The target is a DUF2653 family protein from Aneurinibacillus.

Target sequence: MKLYFSEQDIIDSCCVFAARQHGCHPEDMEVDLQFHPDQGVHANVRSRLEHAWFHEQDLVDSIAFYLVEYHCFISEHLKVDLTFSEPNGIGAEIIVA

Starting antibody Fv, with heavy (H:) and light (L:) chains each numbered sequentially: VH: EVQLVQSGAEVKKPGASVKVSCKASGYTFTDYYIYWVRQAPGQGLEWIGEIDPDDGNPNFNEKFKSRATLTVDTSTSTAYLELSSLRSEDTAVYYCARGERLGYWGQGTLVTVSS VL: DIQMTQSPSSLSASVGDRVTITCKASQNIYNLLAWFQQKPGKAPKGLIYSASNLLSGVPSRFSGSGSGTDFTLTISSLQPEDFATYYCQQHYSISGTFGQGTKVEIK

A model of the two together, with the target as the first chain:
């Protein structure tokens, strides 16, 4: 089975994961997804006091965490691949075994 | 500067209740969760629960859920832990801590439960 | 419940030593792990969040690593003020369980 995450789905996943890391609300997190040809997909994740960079593995972990915690998936069954295309922008494909 | 100042030590009998306060200053109280942790003498740290001061919504360690109450008073920037039906094994130092990296802890409140 | 197991329970070391403390989770917790330092009679002090990020004001001799189930706190050159008990804590579940602690003593 394949699932597709839009840019907003990835942003929402990052907000939830970062909020868990920092002990604050997901709605207090701001996420700016970026693509760079040399670095791939990454994000600036901001709280009220500080910001941090999420790299590819952090984004993959965020998506997996979201699916496991909120949609009853099993992490060992997930393969998350970040995608970029000109017509669709940043997204993700998730293969569920 | 961020400060969490807790109420003083308490001595209680088994079956009683205790209410520990945690007064926050130096930041916007409603912006961060307040966590409650305890430490029995010679033992490790045990998480009790957390509360969101913005809406008063608590979450608990299941072990404490039936006996613990977490509240906040936003007008005084104060969080409260109340623990009922006290037993001797509840003797511990009780700490409050602020969310976002748990970098700020109260000084601790010793609660002694003895007959 | 997520069990957090620290190793060793205690260790003795000299000033200048490299010290390594491990923490193992009973299930995948991603990088949702924090490290704390506690001295006798004092509240815990945060050192590291999200497995590897130092809190503001923490000396650079402290470092954290790991993800999934296996995590490590390293002190690259032990200082006199580093003799304390160290705890890991997982933030994966709401219950936020702590490891049992590792006491670092002067040799």
């Amino acid at each position: 089975m394949k699932l597709y995450f839009s840019e907003q789905d990835i942003i929402d996943s990052c907000c939830v994961f970062a909020a868990r890391q920092h002990g604050c609300h997901p709605e207090d997190m701001e996420v700016d997804l970026q693509f760079h040809p040399d670095q791939g997909v990454h994000a600036n994740v901001r709280s009220r006091l500080e910001h941090a960079w999420f790299h590819e593995q952090d984004l993959v972990d965020s998506i997996a965490f979201y699916l496991v915690e909120y949609h009853c998936f099993i992490s060992e069954h997930l393969k998350v691949d970040l995608t970029f295309s000109e017509p669709n922008g940043i997204g993700a494909e998730i293969i569920v075994a | 500067e961020v400060q969490l100042v807790q109420s003083g030590a308490e001595v209680k009998k088994p079956g009683a209740s205790v209410k520990v306060s945690c007064k926050a200053s130096g930041y916007t109280f409603t912006d961060y969760y307040i966590y409650w942790v305890r430490q029995a003498p010679g033992q490790g740290l045990e998480w009790i629960g957390e509360i969101d001061p913005d809406d008063g919504n608590p979450n608990f360690n299941e072990k404490f859920k039936s006996r613990a109450t977490l509240t906040v008073d936003t007008s005084t920037s104060t969080a409260y832990l109340e623990l009922s039906s006290l037993r001797s094994e509840d003797t511990a130092v009780y700490y409050c801590a602020r969310g976002e990296r748990l970098g700020y802890w109260g000084q601790g409140t010793l609660v002694t439960v003895s007959s | 419940d997520i069990q957090m197991t620290q190793s060793p329970s205690s260790l003795s070391a000299s000033v200048g030593d490299r010290v390594t403390i491990t923490c193992k989770a009973s299930q995948n917790i991603y990088n949702l792990l924090a490290w704390f330092q506690q001295k006798p009679g004092k509240a815990p002090k945060g050192l590291i969040y999200s497995a590897s990020n130092l809190l503001s004001g923490v000396p650079s001799r402290f470092s954290g690593s790991g993800s999934g189930t296996d995590f490590t706190l390293t002190i690259s050159s032990l200082q006199p003020e580093d003799f304390a008990t160290y705890y890991c804590q997982q933030h994966y579940s709401i219950s936020g369980t702590f490891g049992q602690g590792t006491k670092v003593e002067i040799k």

All the structures and outcomes here are computed predictions, and none has been measured in an experiment.

The first variant makes the swap H:Tyr35→Ser in CDR-H1, and it ranks better than the starting design. The starting antibody cannot be placed on the target with confidence, so there are no earlier contacts to compare, and the serine itself makes no lasting contact. A smaller side chain may let the nearby loops settle differently, but the contacts do not explain the gain. This variant becomes the parent, the design on which further swaps are made.

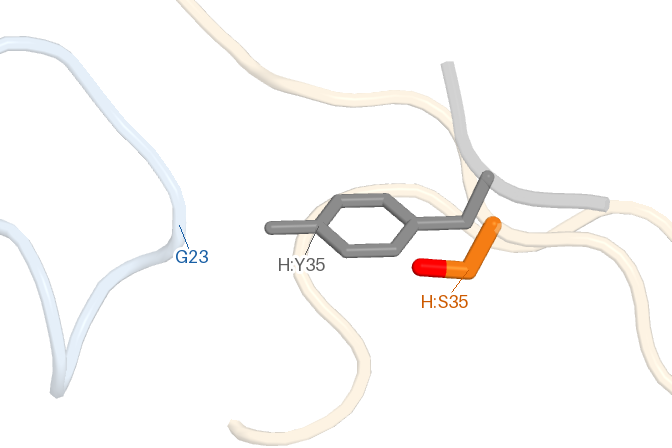
H:Tyr35→Ser near target Gly23, with the old side chain in gray, the new one in orange and the target in blue. Throughout, dashed lines are the polar contacts of just the one model drawn; only those that persist from model to model count as bonds in the text.

Next, H:Asp31→Ser in CDR-H1 comes with L:His91→Phe and L:Ile94→Asp in CDR-L3, and the modelled interface improves. H:Asp31 forms a salt bridge with target Arg48 but sits close to the like charge of target Asp28. Serine hydrogen-bonds to that arginine and presumably escapes the repulsion. L:Asp94 adds a salt bridge to target Arg20 where isoleucine has no steady partner, while L:Phe91, like the histidine, only grazes Arg20. H:Tyr32 loses a hydrogen bond to target Ser47. All three swaps carry forward.

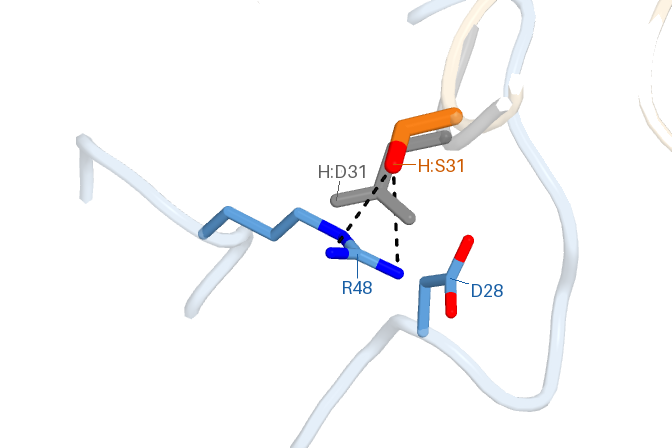
H:Asp31→Ser with target Asp28 and Arg48.

Combining H:Asp52→Leu in CDR-H2, L:Asn28→Val in CDR-L1 and L:Asp94→Glu has a negative predicted effect. Leucine still rests against target His25 but cannot make the aspartate's hydrogen bond, and H:Asp54 loses its packing on the same ring. L:Glu94 keeps the charge yet loses the salt bridge to target Arg20, and L:Val28 stays on the fringe near target Ser75 and Glu76. The lost polar contacts are plausible causes, and the parent is kept.

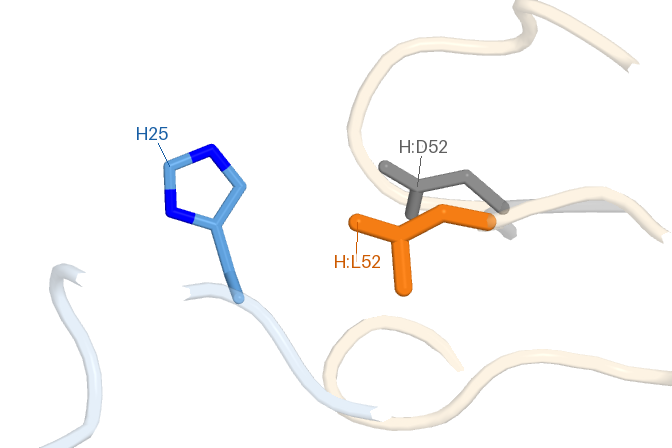
H:Asp52→Leu beside target His25.

On its own, the reversal L:Phe91→His ranks worse. Either ring only brushes target Arg20, so the contacts offer no explanation. Perhaps the more hydrophobic phenylalanine supports CDR-L3 better; it stays in the parent.

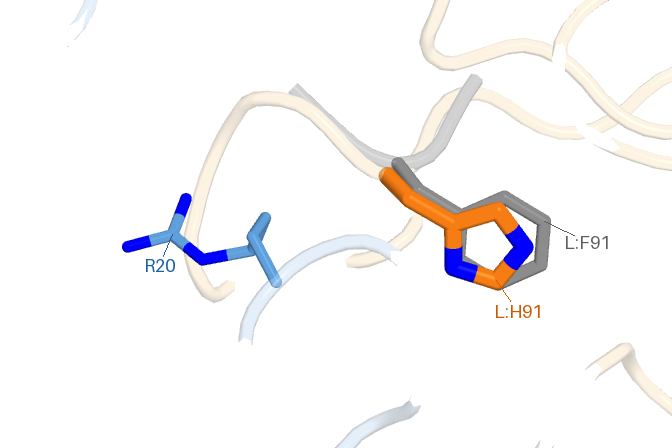
L:Phe91→His beside target Arg20.

With L:Tyr30→Leu in CDR-L1, the ranking is essentially unchanged. Tyrosine lies across Phe17, Asp61 and Phe65 on the target's helices, whereas leucine reaches only Phe65. Hydrogen bonds from L:Asn31 to target Gln21 and from L:Tyr92 to target Glu69 also disappear. In possible compensation, H:Thr28 hydrogen-bonds to target Arg48 and L:Tyr49 settles against target His22. The swap is not adopted.

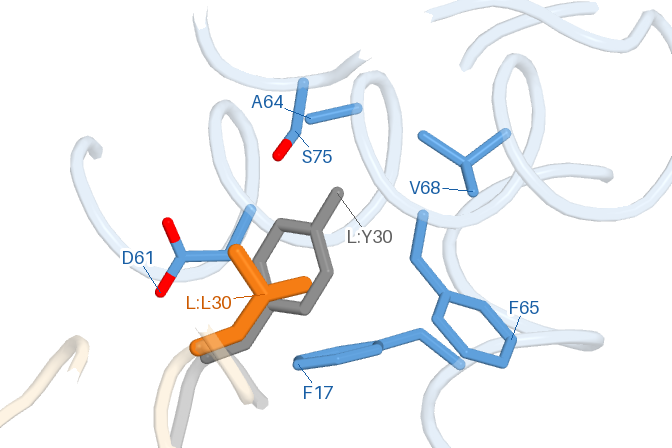
L:Tyr30→Leu among target residues including Phe17, Asp61 and Phe65.

Pairing H:Glu100→Gly in CDR-H3 with the framework swap L:Tyr49→Asn has a positive predicted effect. Glycine gives up the glutamate's packing against target His22, while asparagine replaces a glancing contact there with a hydrogen bond to the backbone of target Gln21. H:Arg101 trades its salt bridge with target Glu50 for a hydrogen bond to the backbone of target Arg20, and L:Ser50 goes from hydrogen bonding to packing at target Gln21. The smaller residues may let the end of this helix fit more closely. Both join the parent.

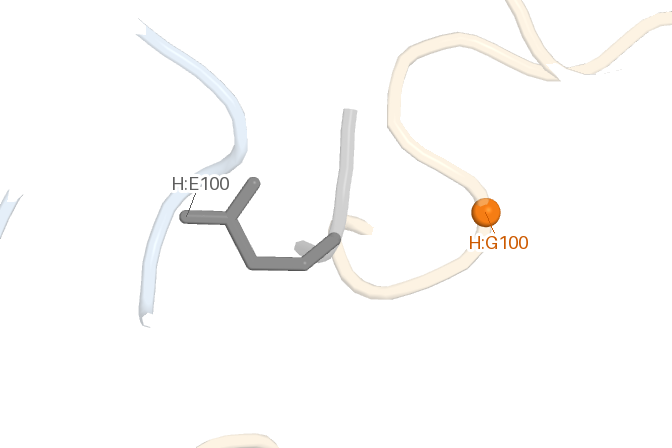
H:Glu100→Gly, with the old binder laid onto the new pose and no target residue near enough to draw.

When H:Tyr33→Ser in CDR-H1 accompanies H:Arg101→Asp in CDR-H3, the modelled interface deteriorates sharply. H:Ser33 keeps the main-chain hydrogen bond to target Gly23, which needs no particular side chain. H:Asp101 lies against target Gln21 and His22 but lacks the arginine's bond to the Arg20 backbone. The light chain loosens too: L:Asn49 loses its bond to target Gln21, L:Ser50 its packing there, and L:Phe91 its packing on target Arg20. The charge reversal, the missing ring or both could be responsible, and neither swap is kept.

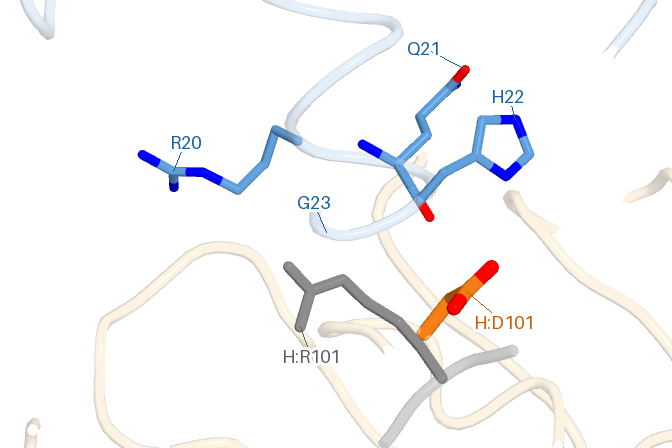
H:Arg101→Asp with target Arg20, Gln21, His22 and Gly23.

The variant carrying H:Tyr32→Trp in CDR-H1 and L:Phe91→Leu ranks far worse. In the parent, H:Tyr32 sits against target Cys24, and L:Phe91 against target Arg20 and Gln21. After the swaps there is no reliable predicted arrangement of the complex, so new contacts cannot be read. Tryptophan may be too bulky, or leucine a poor substitute for a flat ring. The parent stands.

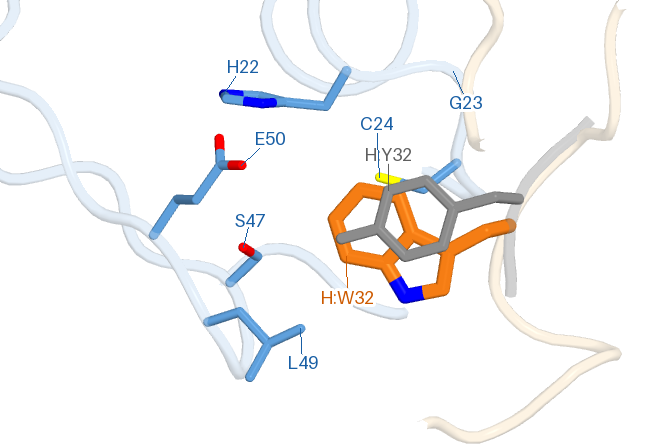
H:Tyr32→Trp with target residues including Cys24, Leu49 and Glu50.

H:Arg101→Ser together with L:Tyr92→Val in CDR-L3 has a roughly neutral predicted effect. Valine gives up the tyrosine's packing on target Phe65 and its hydrogen bonds to target Glu69 and Arg20, and L:Leu32, L:Asn49 and L:Ser50 lose contacts as well. Meanwhile, H:Ser101 bonds to the target backbone at Gln21 instead of Arg20, and H:Glu50 gains a salt bridge to target Arg20. Heavy-chain gains may offset light-chain losses. The parent is unchanged.

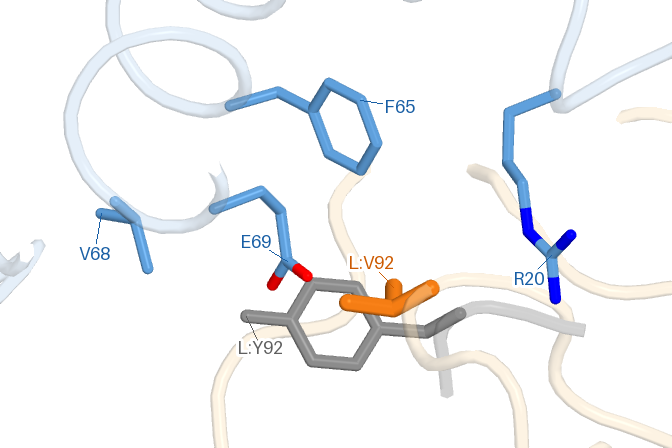
L:Tyr92→Val with target Arg20, Phe65, Val68 and Glu69.

For the trio H:Tyr32→His, H:Gly100→Gln and L:Asn49→Tyr, the predicted effect is strongly negative. H:His32 keeps the contact with target Cys24, reaches Leu49 and hydrogen-bonds to Glu50. However, H:Gln100 only skims the target, and L:Tyr49 exchanges the bond to the target's Gln21 backbone for packing on His22. H:Arg101 also shifts its hydrogen bond from the target's Arg20 backbone to His22. Losing these backbone bonds may outweigh the histidine's new contacts, though the swaps cannot be separated here. The variant is set aside.

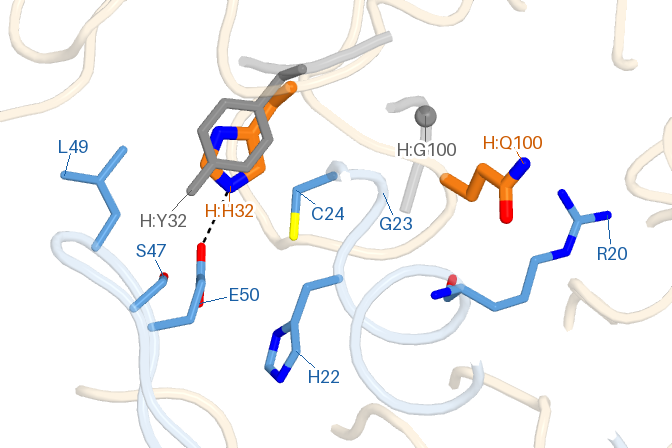
H:Tyr32→His and H:Gly100→Gln with target residues including Arg20, Gly23, Cys24, Leu49 and Glu50.

Taken alone, H:Gly100→Gln ranks worse. Where glycine has no steady contact, glutamine packs against target His22 and Gly23 and hydrogen-bonds to the Arg20 backbone. But H:Arg101 loses its own bond to that backbone, so the new bond merely replaces an old one. The loop may also prefer the small size or flexibility of glycine, which is retained.

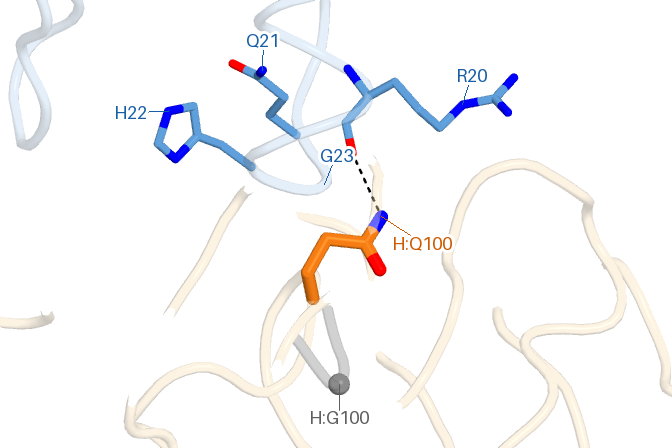
H:Gly100→Gln beside target Arg20, Gln21, His22 and Gly23.

The charge reversal H:Asp54→Lys in CDR-H2 leaves the ranking about level. Lysine preserves the packing on target His25 and adds a salt bridge to target Glu27. H:Ser31 and L:Ser50 gain hydrogen bonds, while L:Phe91 loses its packing on target Arg20 and Gln21. These changes may cancel, and salt bridges often yield little once the cost of shedding water is paid. The parent stays as it is.

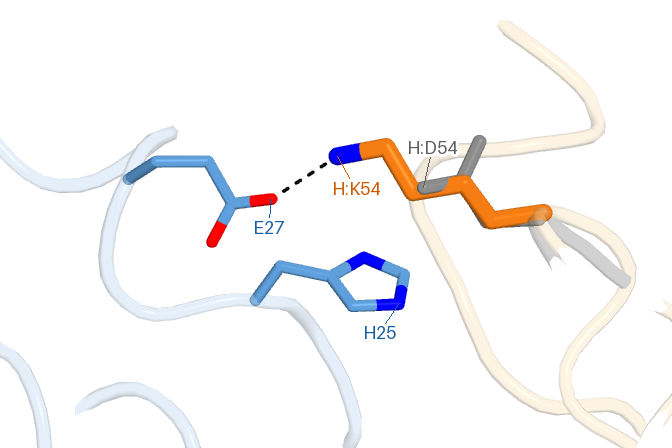
H:Asp54→Lys with target His25 and Glu27.

With H:Asp52→Ile, the modelled interface deteriorates. Isoleucine packs against target Cys24 and His25, and H:Tyr33 gains packing on target Gly23, but the aspartate's hydrogen bond to His25 is gone. Extra nonpolar contact seems a poor exchange for a polar partner to the histidine, and the swap is dropped.

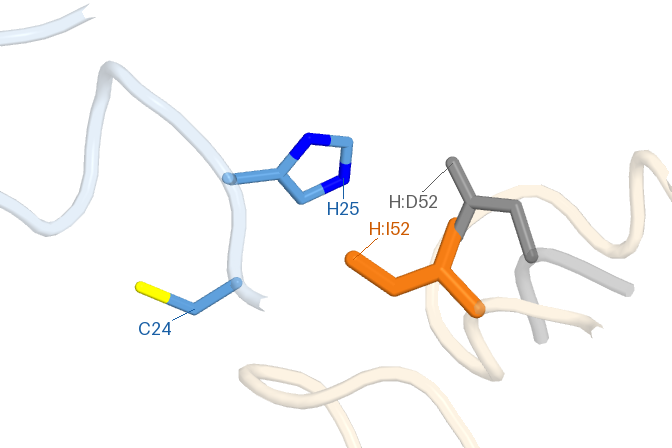
H:Asp52→Ile with target Cys24 and His25.

At the same position, H:Asp52→Ser also ranks worse. Serine hydrogen-bonds to target His25 but no longer packs against it. New contacts from H:Tyr33 and H:Asp54 to that histidine, and a regained salt bridge from L:Asp94 to target Arg20, do not make up the difference. Aspartate remains, probably suited to the site by its combination of shape, charge and hydrogen bonding.

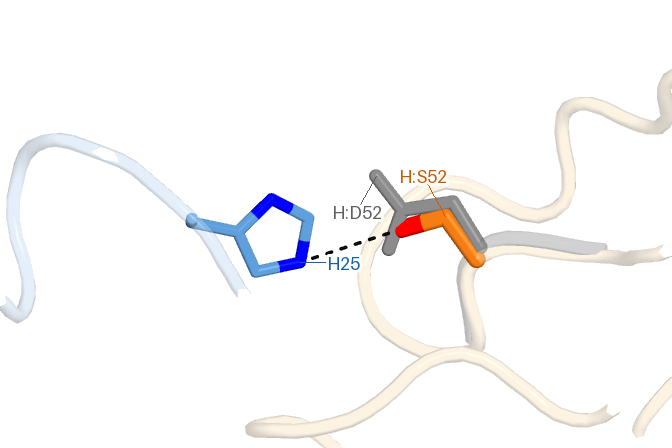
H:Asp52→Ser beside target His25.

The next variant combines H:Tyr32→His, H:Asp54→Lys and L:Tyr30→Ile, and the modelled interface improves. H:His32 extends the packing from target Cys24 to Leu49 and Glu50 and hydrogen-bonds to the latter, while H:Lys54 again pairs with target Glu27. L:Ile30 holds on to target Phe17, Asp61 and Phe65 but not Ala64. Elsewhere, L:Asp94 regains its salt bridge, H:Arg101 leaves the target's Arg20 backbone, and contacts around target Gln21 reshuffle. Lysine alone is about neutral, so the gain likely involves the other swaps or their combination. All three enter the parent.

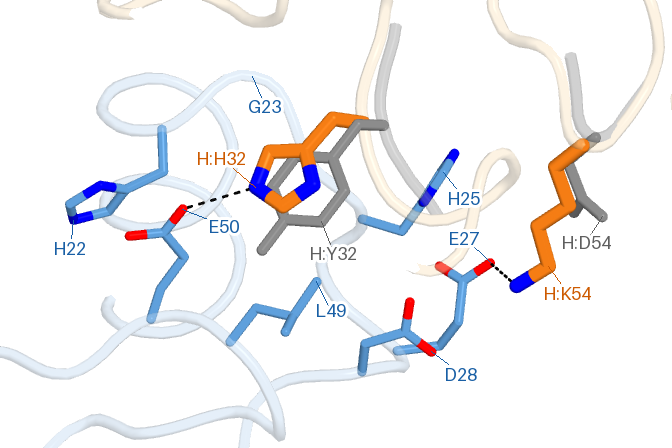
H:Tyr32→His and H:Asp54→Lys with target residues including His25, Glu27, Leu49 and Glu50.

Making H:Arg101→Gln, L:Leu32→Val in CDR-L1 and L:Phe91→Leu together has a large negative predicted effect. Glutamine replaces the arginine's salt bridge to target Glu50 with hydrogen bonds to Glu50 and His22. L:Leu32 spans target Phe17, Arg20 and Phe65, but the shorter valine reaches only Phe17. L:Leu91 hardly meets target Arg20, whereas phenylalanine covers it and Gln21. L:Ile30 and L:Asn49 lose contacts too. Thinner packing against the helices is a plausible cause, and the parent is retained.

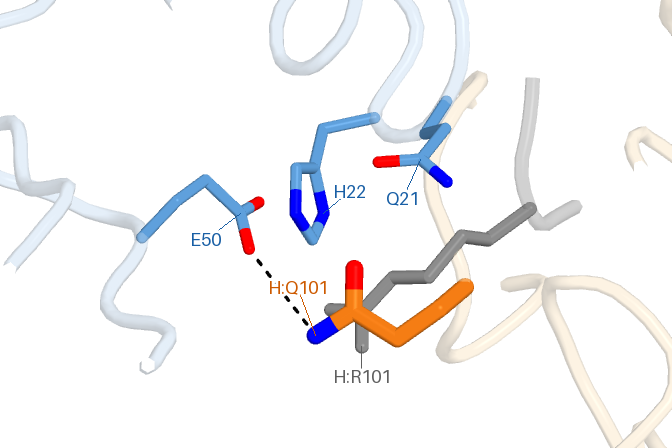
H:Arg101→Gln with target Gln21, His22 and Glu50.

The pair H:Tyr33→Ile and H:Gly100→Val ranks worse. Isoleucine keeps the main-chain bond to target Gly23 and adds packing there, while valine loses even the faint contact that glycine makes with target His22 and Gly23. H:Arg101 and H:Leu102 gain contacts, so the contacts alone do not account for the decline. A branched residue may restrict CDR-H3, consistent with a preference for glycine, but losing the tyrosine could matter too. Neither swap carries forward.

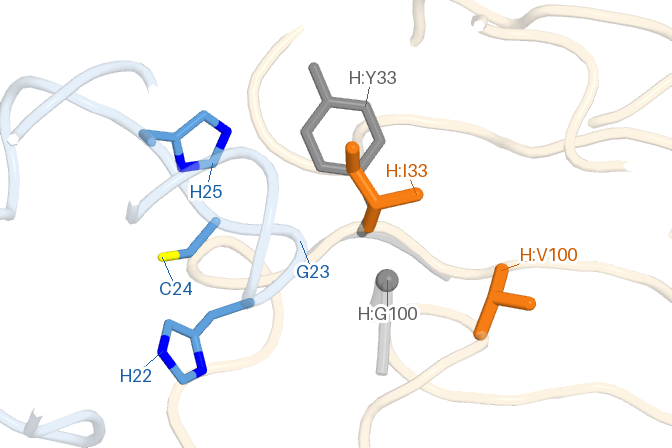
H:Tyr33→Ile and H:Gly100→Val along target His22, Gly23, Cys24 and His25.

With H:Arg101→Gly and L:Ile30→Trp, the predicted effect is positive. Tryptophan keeps target Phe17 and Phe65, leaves Asp61, and spreads onto Ala64, Val68 and Ser75, a largely hydrophobic surface suited to a broad ring. Beside it, L:Asn31 and L:Leu32 gain contacts with target Gln21, and L:Asn31 also meets target Phe17. Glycine gives up the salt bridge to target Glu50 and only grazes Gln21, while L:Ser50, L:Phe91 and L:Asp94 each lose an interaction. The wider packing may outweigh these losses, though a more flexible CDR-H3 could also contribute. Both swaps are kept.

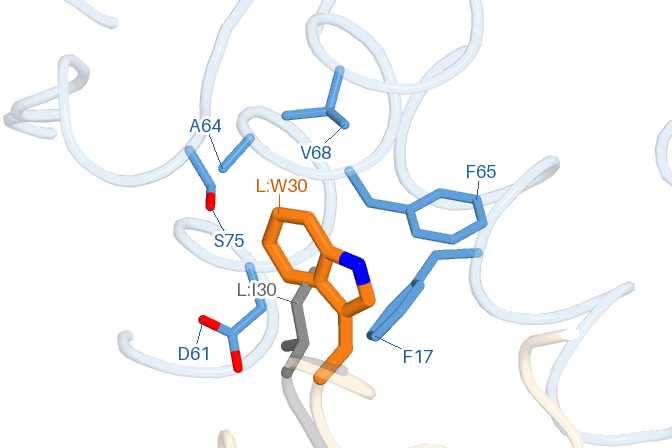
L:Ile30→Trp with target Phe17, Asp61, Ala64, Phe65, Val68 and Ser75.

This last variant is the best overall. It ranks far better than the start, and its interface is predicted with confidence. It carries H:Asp31→Ser, H:Tyr32→His, H:Tyr35→Ser, H:Asp54→Lys, H:Glu100→Gly and H:Arg101→Gly, along with L:Tyr30→Trp, L:Tyr49→Asn, L:His91→Phe and L:Ile94→Asp.

Final sequence: VH: EVQLVQSGAEVKKPGASVKVSCKASGYTFTSHYISWVRQAPGQGLEWIGEIDPKDGNPNFNEKFKSRATLTVDTSTSTAYLELSSLRSEDTAVYYCARGGGLGYWGQGTLVTVSS VL: DIQMTQSPSSLSASVGDRVTITCKASQNIWNLLAWFQQKPGKAPKGLINSASNLLSGVPSRFSGSGSGTDFTLTISSLQPEDFATYYCQQFYSDSGTFGQGTKVEIK

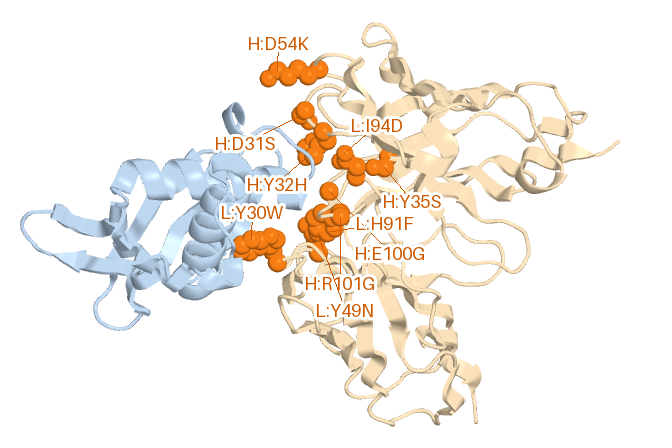
The whole final complex, with the target in pale blue, the binder in pale orange and side chains that differ from the start as orange spheres.

On this target's helices, the predictions favor large hydrophobic side chains edged with hydrogen bonds. L:Trp30 covers the patch around target Phe17 and Phe65, L:Leu32 and L:Phe91 pack around target Gln21, and L:Tyr92 engages target Arg20, Phe65 and Glu69. The compact amides of L:Asn31 and L:Asn49 supply hydrogen bonds to target Gln21.

Around the target's loops, they favor well-matched polar partners. H:Asp52 both packs against and bonds to target His25, and H:His32 links target Cys24 with Leu49 and Glu50, supported by H:Tyr27 on Leu49 and a salt bridge from H:Arg98 to Glu50. The backbones of H:Ser31 and H:Tyr33 bond to target His25 and Gly23, respectively. H:Lys54 complements target Glu27, though it brings no clear gain alone. Small residues do well at H:35 and H:100 despite making little contact, and glycine is accommodated at H:101.

The clearest things to avoid, each tested by a single swap, are isoleucine or serine at H:52, glutamine at H:100 and histidine at L:91. Leucine at L:91, valine at L:32, tryptophan at H:32 and aspartate at H:101 are among the residues found in strongly disfavored combinations, so they deserve caution, although their individual predicted effects are unresolved.